The target is a bacterial STAS domain-containing protein: MKVYIFGNGNIKFSEFEVLYLKPLQELVFNKGVEFIVCDFRGVDTLIMEYLKSETPNVTVLHIGEQPRYIPDRYRTKVSQWKVIGSFEDDEARDRYAIENCTHFIAKDFNSSPKRKSGTQKNIELCLTLGKEQIE

The starting binder is a nanobody, numbered sequentially along its chain: QVQLVESGGGLVQAGGSLRLSCAASGITVSDVTMGWYRQAPGKERELVAGILASDGSTYYADSVKGRFTISRDNAKNTVYLQMNSLKPEDTAVYYCAALSIDYGPKRYWGQGTQVTVSS

This is the structural model for those sequences.
Amino acid sequence: MKVYIFGNGNIKFSEFEVLYLKPLQELVFNKGVEFIVCDFRGVDTLIMEYLKSETPNVTVLHIGEQPRYIPDRYRTKVSQWKVIGSFEDDEARDRYAIENCTHFIAKDFNSSPKRKSGTQKNIELCLTLGKEQIE
Amino acid sequence: QVQLVESGGGLVQAGGSLRLSCAASGITVSDVTMGWYRQAPGKERELVAGILASDGSTYYADSVKGRFTISRDNAKNTVYLQMNSLKPEDTAVYYCAALSIDYGPKRYWGQGTQVTVSS
Repeated sequence: MKVYIFGNGNIKFSEFEVLYLKPLQELVFNKGVEFIVCDFRGVDTLIMEYLKSETPNVTVLHIGEQPRYIPDRYRTKVSQWKVIGSFEDDEARDRYAIENCTHFIAKDFNSSPKRKSGTQKNIELCLTLGKEQIE
Repeated sequence: QVQLVESGGGLVQAGGSLRLSCAASGITVSDVTMGWYRQAPGKERELVAGILASDGSTYYADSVKGRFTISRDNAKNTVYLQMNSLKPEDTAVYYCAALSIDYGPKRYWGQGTQVTVSS
């Protein structure tokens, strides 16, 4: 089971607790569950800070020479995390996450009729590829 | 009521081309994610190509990249799959699908069109 976790960069912490932490509480105790996260602000940062002491089974995806964010390794499991940064652009990084996951956790608050967010685009592709949404 | 009607399937020789059409009613193709799926006998249905509602970007399965092109004509409310350099392994029933996520994910399917590629 490989869970891709993504969402908005400006998520409120109350939204994060209800929509992300609640479904994660059982998953982090399952040694057979792997997590895929990116390195942006908001959901990505909050999820990494939650997972840093919970599980070694995390893959962090980024563009460029280093992640924009990764938690402190001191007294955490982050030293055991995988880090992959070989992507040409945001689309290539996100496609890798979506194609390699079996399940996803995501909520989008930033789309309007006039403009759709990158989170909504990735939800659409996950569902189109038959990935299972965890709620 | 949403309806998707595929057309353009048929028999074609390997190396040939076909263009599939999916005429939609009850939804606007530019407002939803549209996809082409295929199912060969005894196999699971697989995504071939998609065009996303959010920004119109496209996705292709590795087996068809460079040979197939998804597009849409908003004036005709129709989605196309241009299939070039066809191979016998492309033989399947091709399905159009629409994905709407406004009130939870809802997917709509066409009835399918047969594509047969002979050697």

The site comprises the target's helical residues R95, E99, Q120, K121, I123, E124, L125, L127, T128 and L129, with K116 and Q133 in loops. The binder's CDR1 and CDR2 meet E124, and CDR2 extends across K121 and L125 to R95 and E99. CDR3 gathers around the target's L127, while the binder's framework residues Y37 and L47 meet T128. Nothing here is measured: all structures and outcomes are computed predictions.

The first design combines S54L, D55S, Y59A and L99Y. In the binder's CDR2, S54 hydrogen-bonds to the target's E124, D55 forms a salt bridge with K121, and Y59 covers L125 and L129 while bonding to E99. The binder's L99, in CDR3, rests against the target's L127. With these swaps, the binder is predicted to hold the target far less firmly. No reliable placement emerges, and although the lost salt bridge may contribute, no single swap can be blamed.

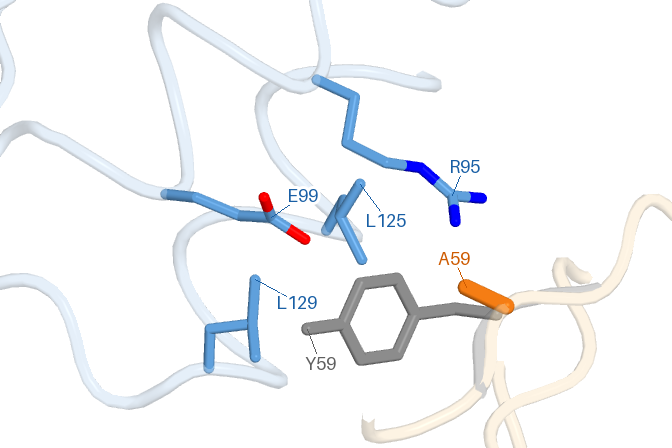
Y59A laid onto the earlier pose near the target's R95, E99, L125 and L129, with the old side chain gray, the new one orange and target residues blue. Throughout, dashed lines are the polar contacts of just the one model drawn; the discussion ignores those that don't recur across predictions.

Returning to the start, I101Y enlarges a CDR3 residue that only grazes the target's Q120, E124 and L127. When this swap is put into the binder, predicted affinity falls. The tyrosine lies against E124 and L127, so closer contact brings no benefit. Its ring may crowd a glutamate that other binder residues use for hydrogen bonds.

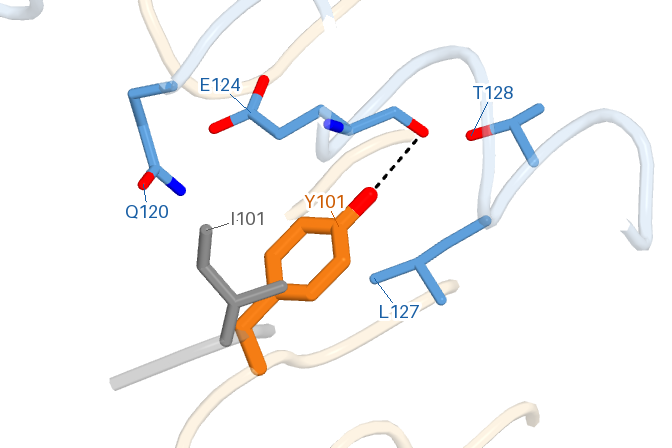
I101Y beside the target's Q120, E124, L127 and T128.

The next design carries T33A, L52E, Y59R and L99F. The binder's T33, in CDR1, bonds to the target's E124, L52 in CDR2 lies over K121 and L125, and Y59 and L99 cover the leucines as before. Should these swaps be made, recognition is expected to deteriorate sharply, leaving the binding geometry uncertain. Placing two charges against a leucine-rich surface is a plausible cause, though it is not tested separately.

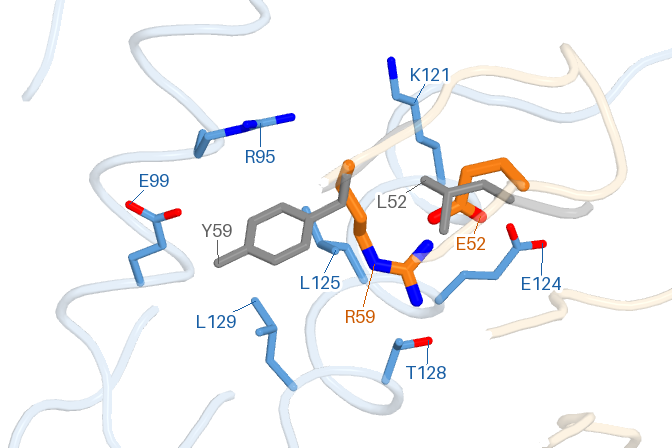
Y59R and L52E laid onto the earlier pose near the target's R95, E99, K121 and L125.

Y103G removes a CDR3 ring that has no lasting contact with the target. The change is predicted to help binding, and this becomes the best design so far. Glycine makes no steady contact either, so contacts do not explain the gain. Its backbone freedom may let the loop settle more comfortably.

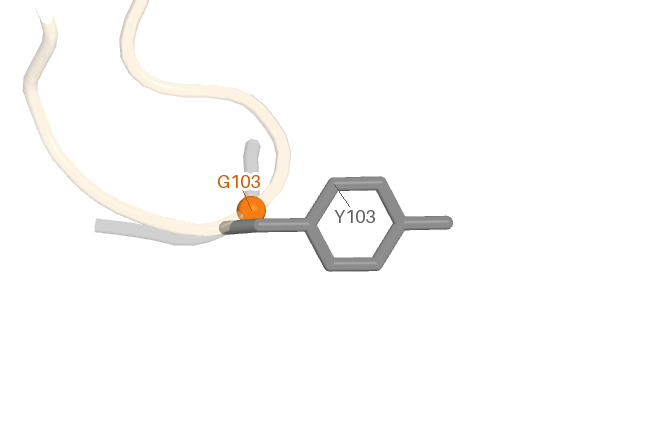
Y103G, with no target residue close enough to be drawn.

On that background come L52R, D55L and P105V. The binder's L52 and D55 both meet the target's K121, and P105 in CDR3 touches L127. After these swaps, the modelled binder holds on far more loosely than the best design so far, and its position cannot be trusted. Adding a positive charge near the target's lysine while removing its acidic partner could account for this.

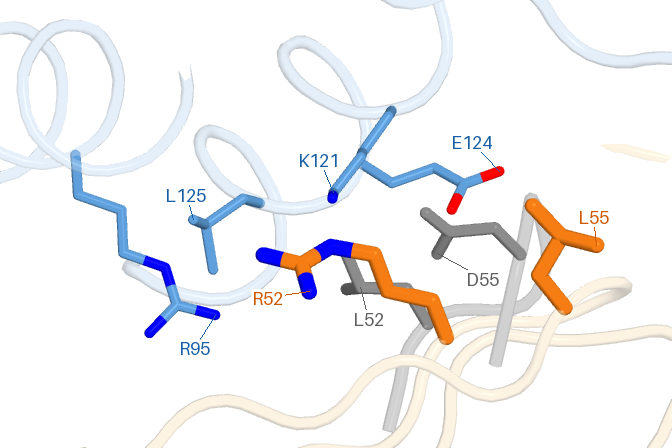
L52R and D55L laid onto the earlier pose near the target's R95, K121, E124 and L125.

P105I alone replaces the same proline beside the target's L127. With this swap, the binder is predicted to hold the target more firmly, and it is carried forward with Y103G. Isoleucine keeps the same partner. Its larger hydrocarbon side chain probably covers the leucine better, although releasing proline's backbone constraint could also matter.

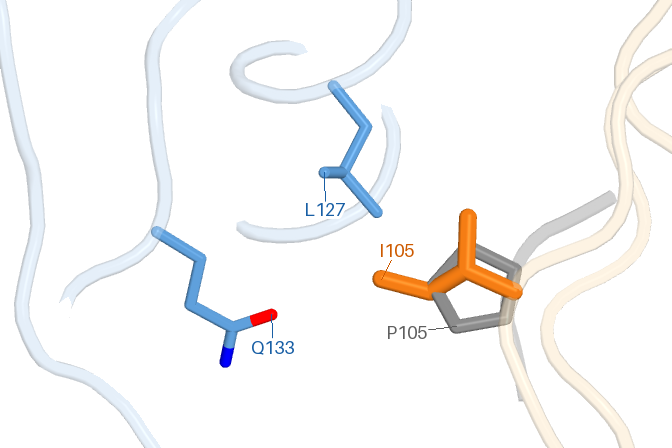
P105I beside the target's L127 and Q133.

T33N, S57D and I105V then alter all three binder loops. In the current model, T33 leans on the target's T128, S57 in CDR2 just brushes K121, and I105 meets L127. When they are introduced, predicted affinity falls steeply and no dependable complex forms. Valine offers less surface to L127, but the other two swaps could equally be responsible.

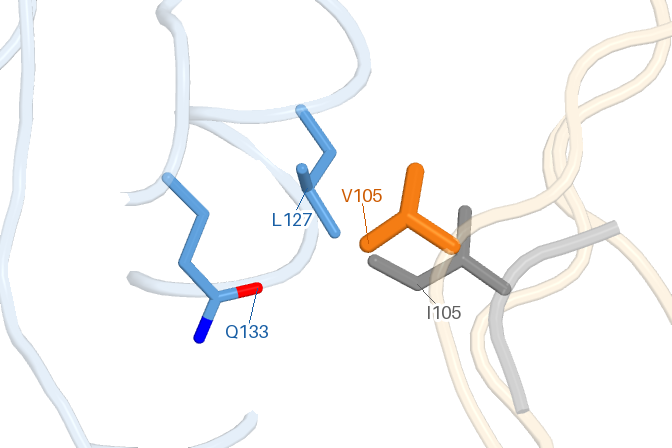
I105V beside the target's L127 and Q133.

S57L changes only that binder serine, which bonds to the target's K121 in the starting model but now merely skims it. Should this swap be made, recognition is expected to deteriorate greatly, with no credible docking arrangement. So faint a contact does not explain the loss. A small side chain may be needed to preserve the CDR2 turn or leave room for the lysine, which would also fit the design containing S57D.

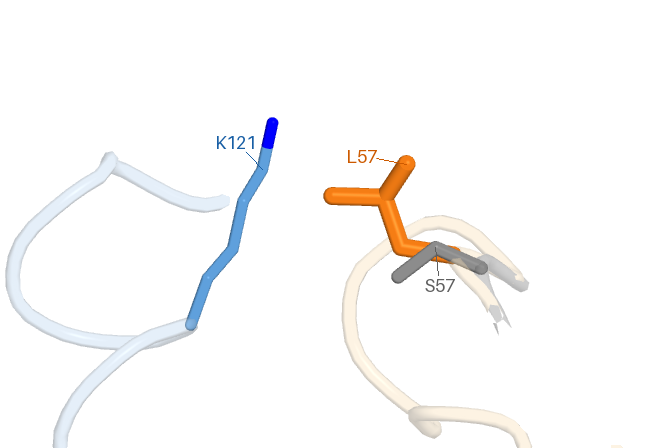
S57L beside the target's K121.

Another design joins L52W, A53H, Y59R and R107G. The binder's L52 contacts the target's K121, E124 and L125, the backbone of A53 bonds to E124, Y59 spans R95 to L129, and R107 in CDR3 bonds to the backbone of L127. The combined change is predicted to hurt binding severely, and the binder finds no well-defined seat. Two bulky neighbours may overfill the space beside the helix, though the swaps cannot be disentangled.

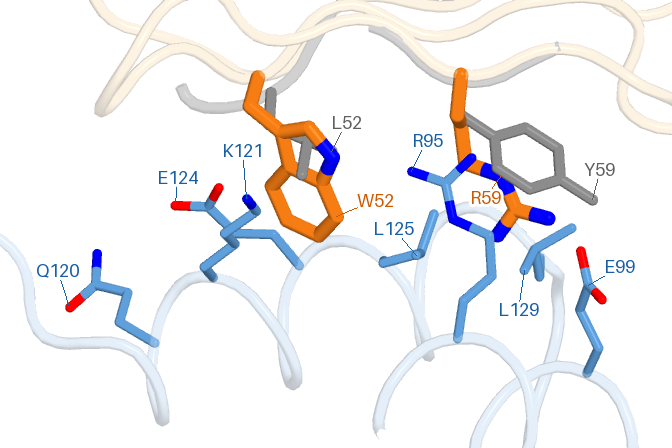
Y59R and L52W laid onto the earlier pose near the target's R95, E99, K121, E124 and L125.

Next come T33V, S54A and K106R. The binder's T33 touches the target's T128, S54 bonds to E124 through both backbone and side chain, and K106 in CDR3 has no stable partner. After these swaps, the binder is expected to hold on more tightly than the best design so far, and all three are kept. V33 now rests against E124, A54 retains its backbone bond and its contacts with K116 and K121, and R106 stays free. The backbone of the binder's T58 also regains a bond to the target's R95. Both hydroxyls therefore appear dispensable, but credit belongs to the group.

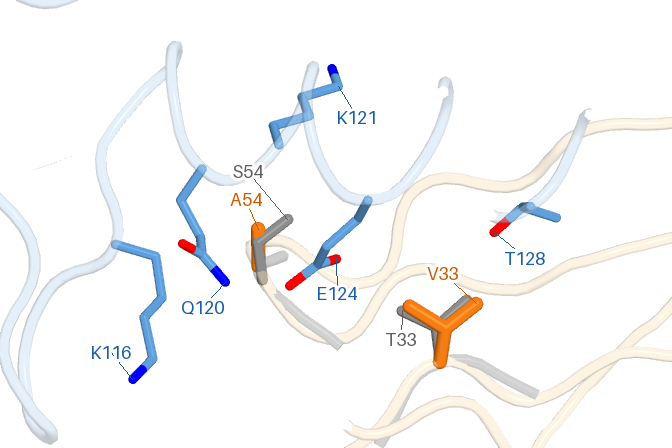
S54A and T33V among the target's K116, K121, E124 and T128.

V33T, A54S, I101L and I105P restore three original residues and alter a fourth. The binder's V33 and A54 sit against the target's E124, I101 lies lightly along the helix, and I105 covers L127. With these swaps, the modelled binder holds the target less firmly. Both restored hydroxyls bond to E124, L101 remains peripheral, and proline still meets L127. Extra hydrogen bonds need not pay when polar groups must shed water to form them, and undoing P105I probably contributes to the loss.

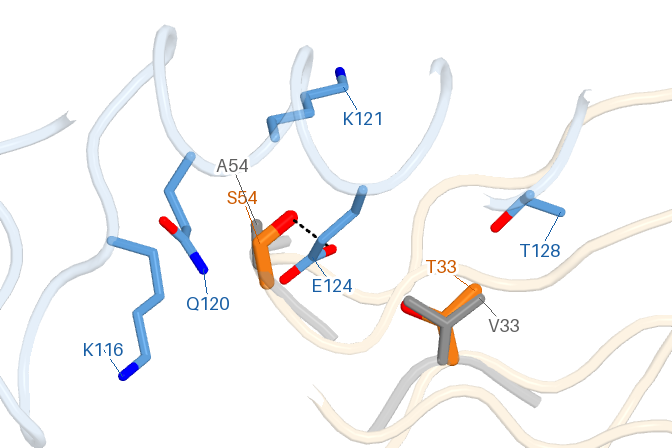
A54S and V33T among the target's K116, K121, E124 and T128.

D102E lengthens an acidic CDR3 residue that makes no consistent target contact. When it is put into the binder, predicted affinity holds, and the swap is not adopted. Glutamate also finds no partner, so the same charge presumably remains in solvent.

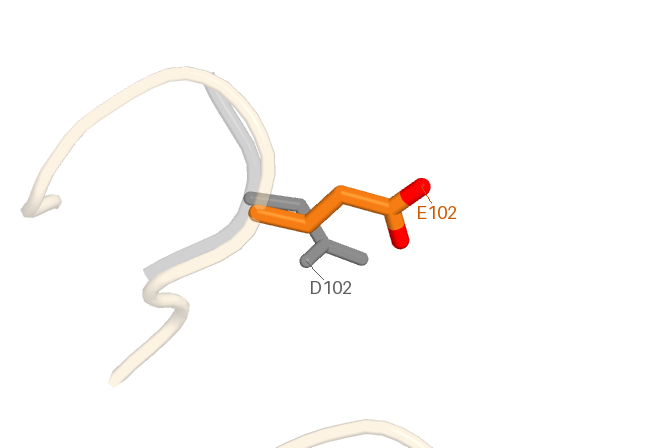
D102E, with no target residue within drawing range.

A53K, D55Y and R107G affect the binder residues that bond to the target's E124, K121 and L127, respectively. Should they be made, recognition is expected to deteriorate drastically, and the complex is left unresolved. CDR2 gains bulk and positive charge while losing its salt bridge, probably a poor match for the target's K116 and K121, though R107G may share the blame.

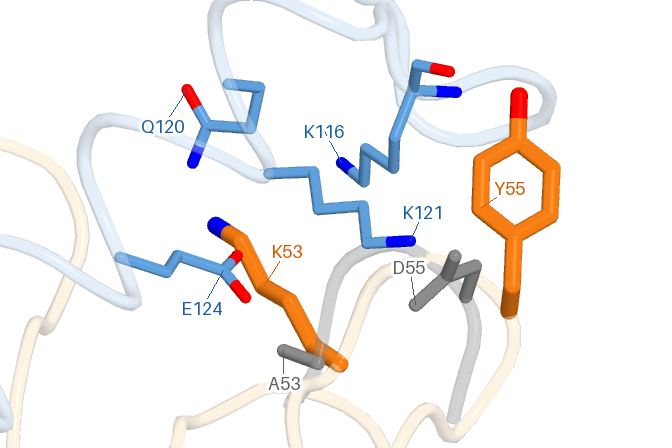
D55Y and A53K laid onto the earlier pose near the target's K116, Q120, K121 and E124.

The following design combines V29I and V32Y in CDR1 with S100T and R107W in CDR3. Of the old residues, only R107 steadily engages the target, through its bond to the backbone of L127. The change is predicted to help binding, and this becomes the best design so far. W107 trades that bond for nonpolar contact with L127, and the binder's Y59 settles closer against the target's E99. A broad indole ring should suit a leucine, but the other three swaps, still without steady contacts, may help by shaping the loops.

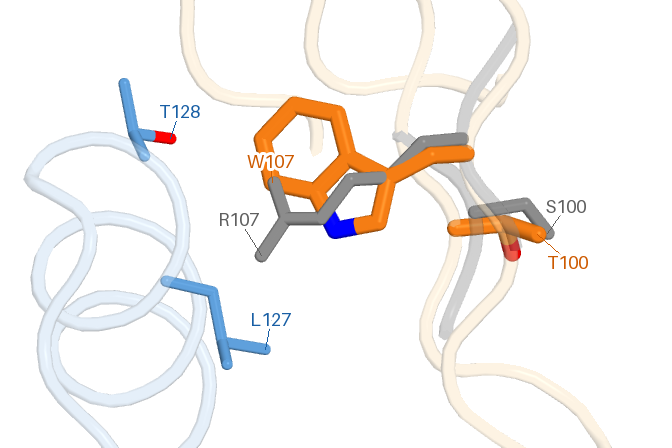
R107W and S100T near the target's L127 and T128.

L99M alters another binder residue lying against the target's L127. After this swap, the binder is predicted to hold on about as tightly as the best design so far, and leucine stays. Methionine keeps that contact and also reaches E124, suggesting that either aliphatic chain fills the space adequately.

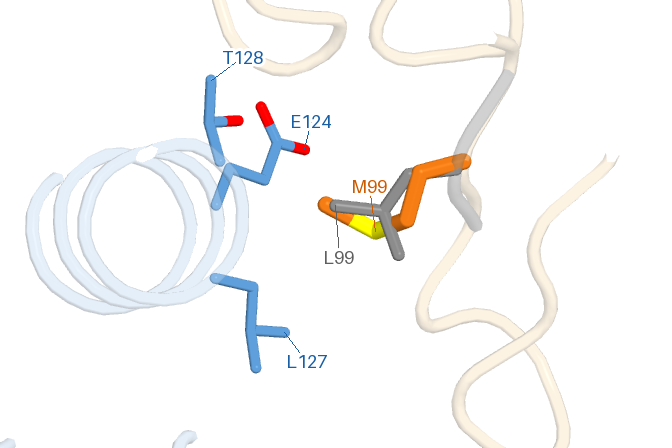
L99M beside the target's E124, L127 and T128.

Y59V shrinks the binder tyrosine that touches the target's R95, E99, L125 and L129 and hydrogen-bonds to E99. With this swap, the modelled binder holds the target about as firmly, and tyrosine is retained. Valine touches only L125, while the binder's L47 loses contact with L129 and T58 loses its bond to R95. The contacts do not explain this tolerance, but the tyrosine's wide network appears not to be essential.

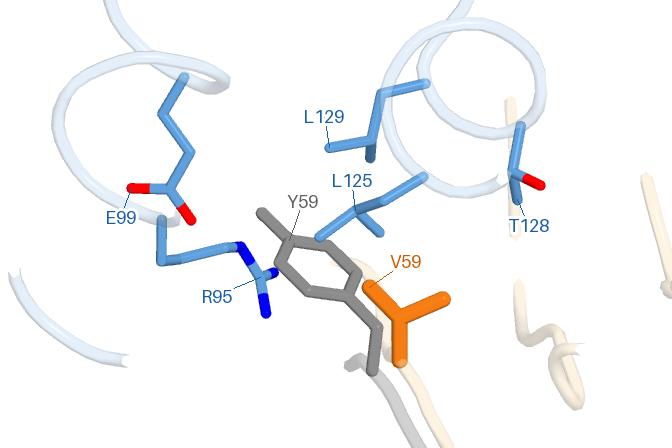
Y59V near the target's R95, E99, L125, T128 and L129.

Y59F removes just the hydroxyl through which that tyrosine bonds to the target's E99. When it is put into the binder, predicted affinity falls, and the swap is dropped. Phenylalanine contacts L125 and T128, and the binder's T58 again loses its bond to R95. Since valine also forfeits both bonds, their loss alone is an insufficient explanation. Perhaps a large ring fits well here only when its hydroxyl anchors it.

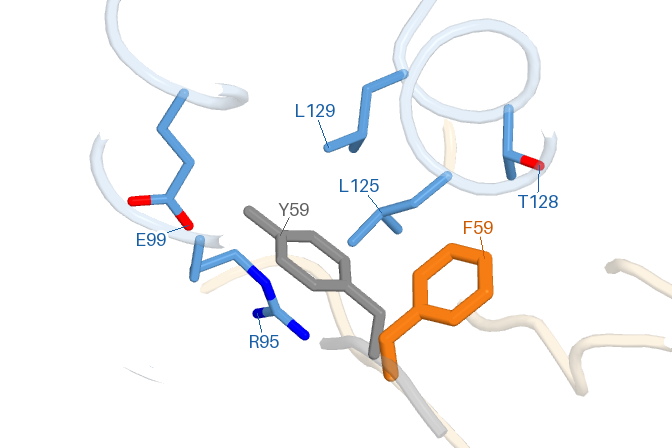
Y59F near the target's R95, E99, L125, T128 and L129.

The best design overall carries V29I, V32Y, T33V, S54A, S100T, Y103G, P105I, K106R and R107W, and is predicted to bind far better than the start, with a confidently modelled interface: QVQLVESGGGLVQAGGSLRLSCAASGITISDYVMGWYRQAPGKERELVAGILAADGSTYYADSVKGRFTISRDNAKNTVYLQMNSLKPEDTAVYYCAALTIDGGIRWYWGQGTQVTVSS

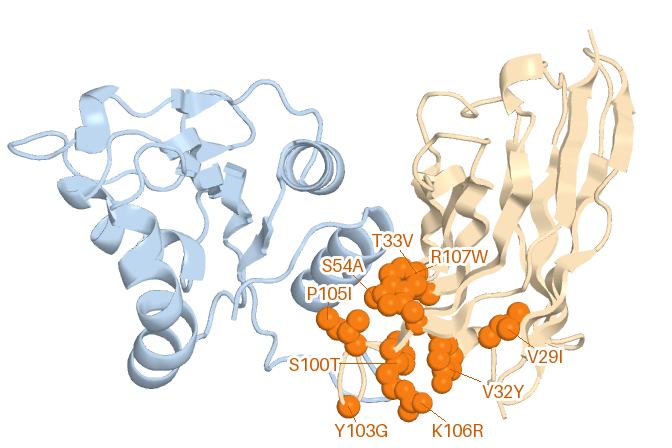
The final complex, with the target pale blue, the binder pale orange and side chains that differ from the start as orange spheres.

Against this target, the predictions favor nonpolar cover for L127: leucine or methionine at binder position 99, isoleucine at 105 and, on evidence from a combined change, tryptophan at 107. The target's E124 is served by backbone bonds from binder positions 53 and 54, with small nonpolar side chains at 33 and 54 apparently sufficient. The binder's L52 and D55 complement the target's L125 and K121, although neither is tested alone, while framework Y37 and L47 remain unchanged against T128. Binder position 59 accepts tyrosine or valine, and 103 prefers glycine to tyrosine. The predictions disfavor phenylalanine at 59, tyrosine at 101, leucine in place of serine at 57, and combinations that add bulk or positive charge to CDR2.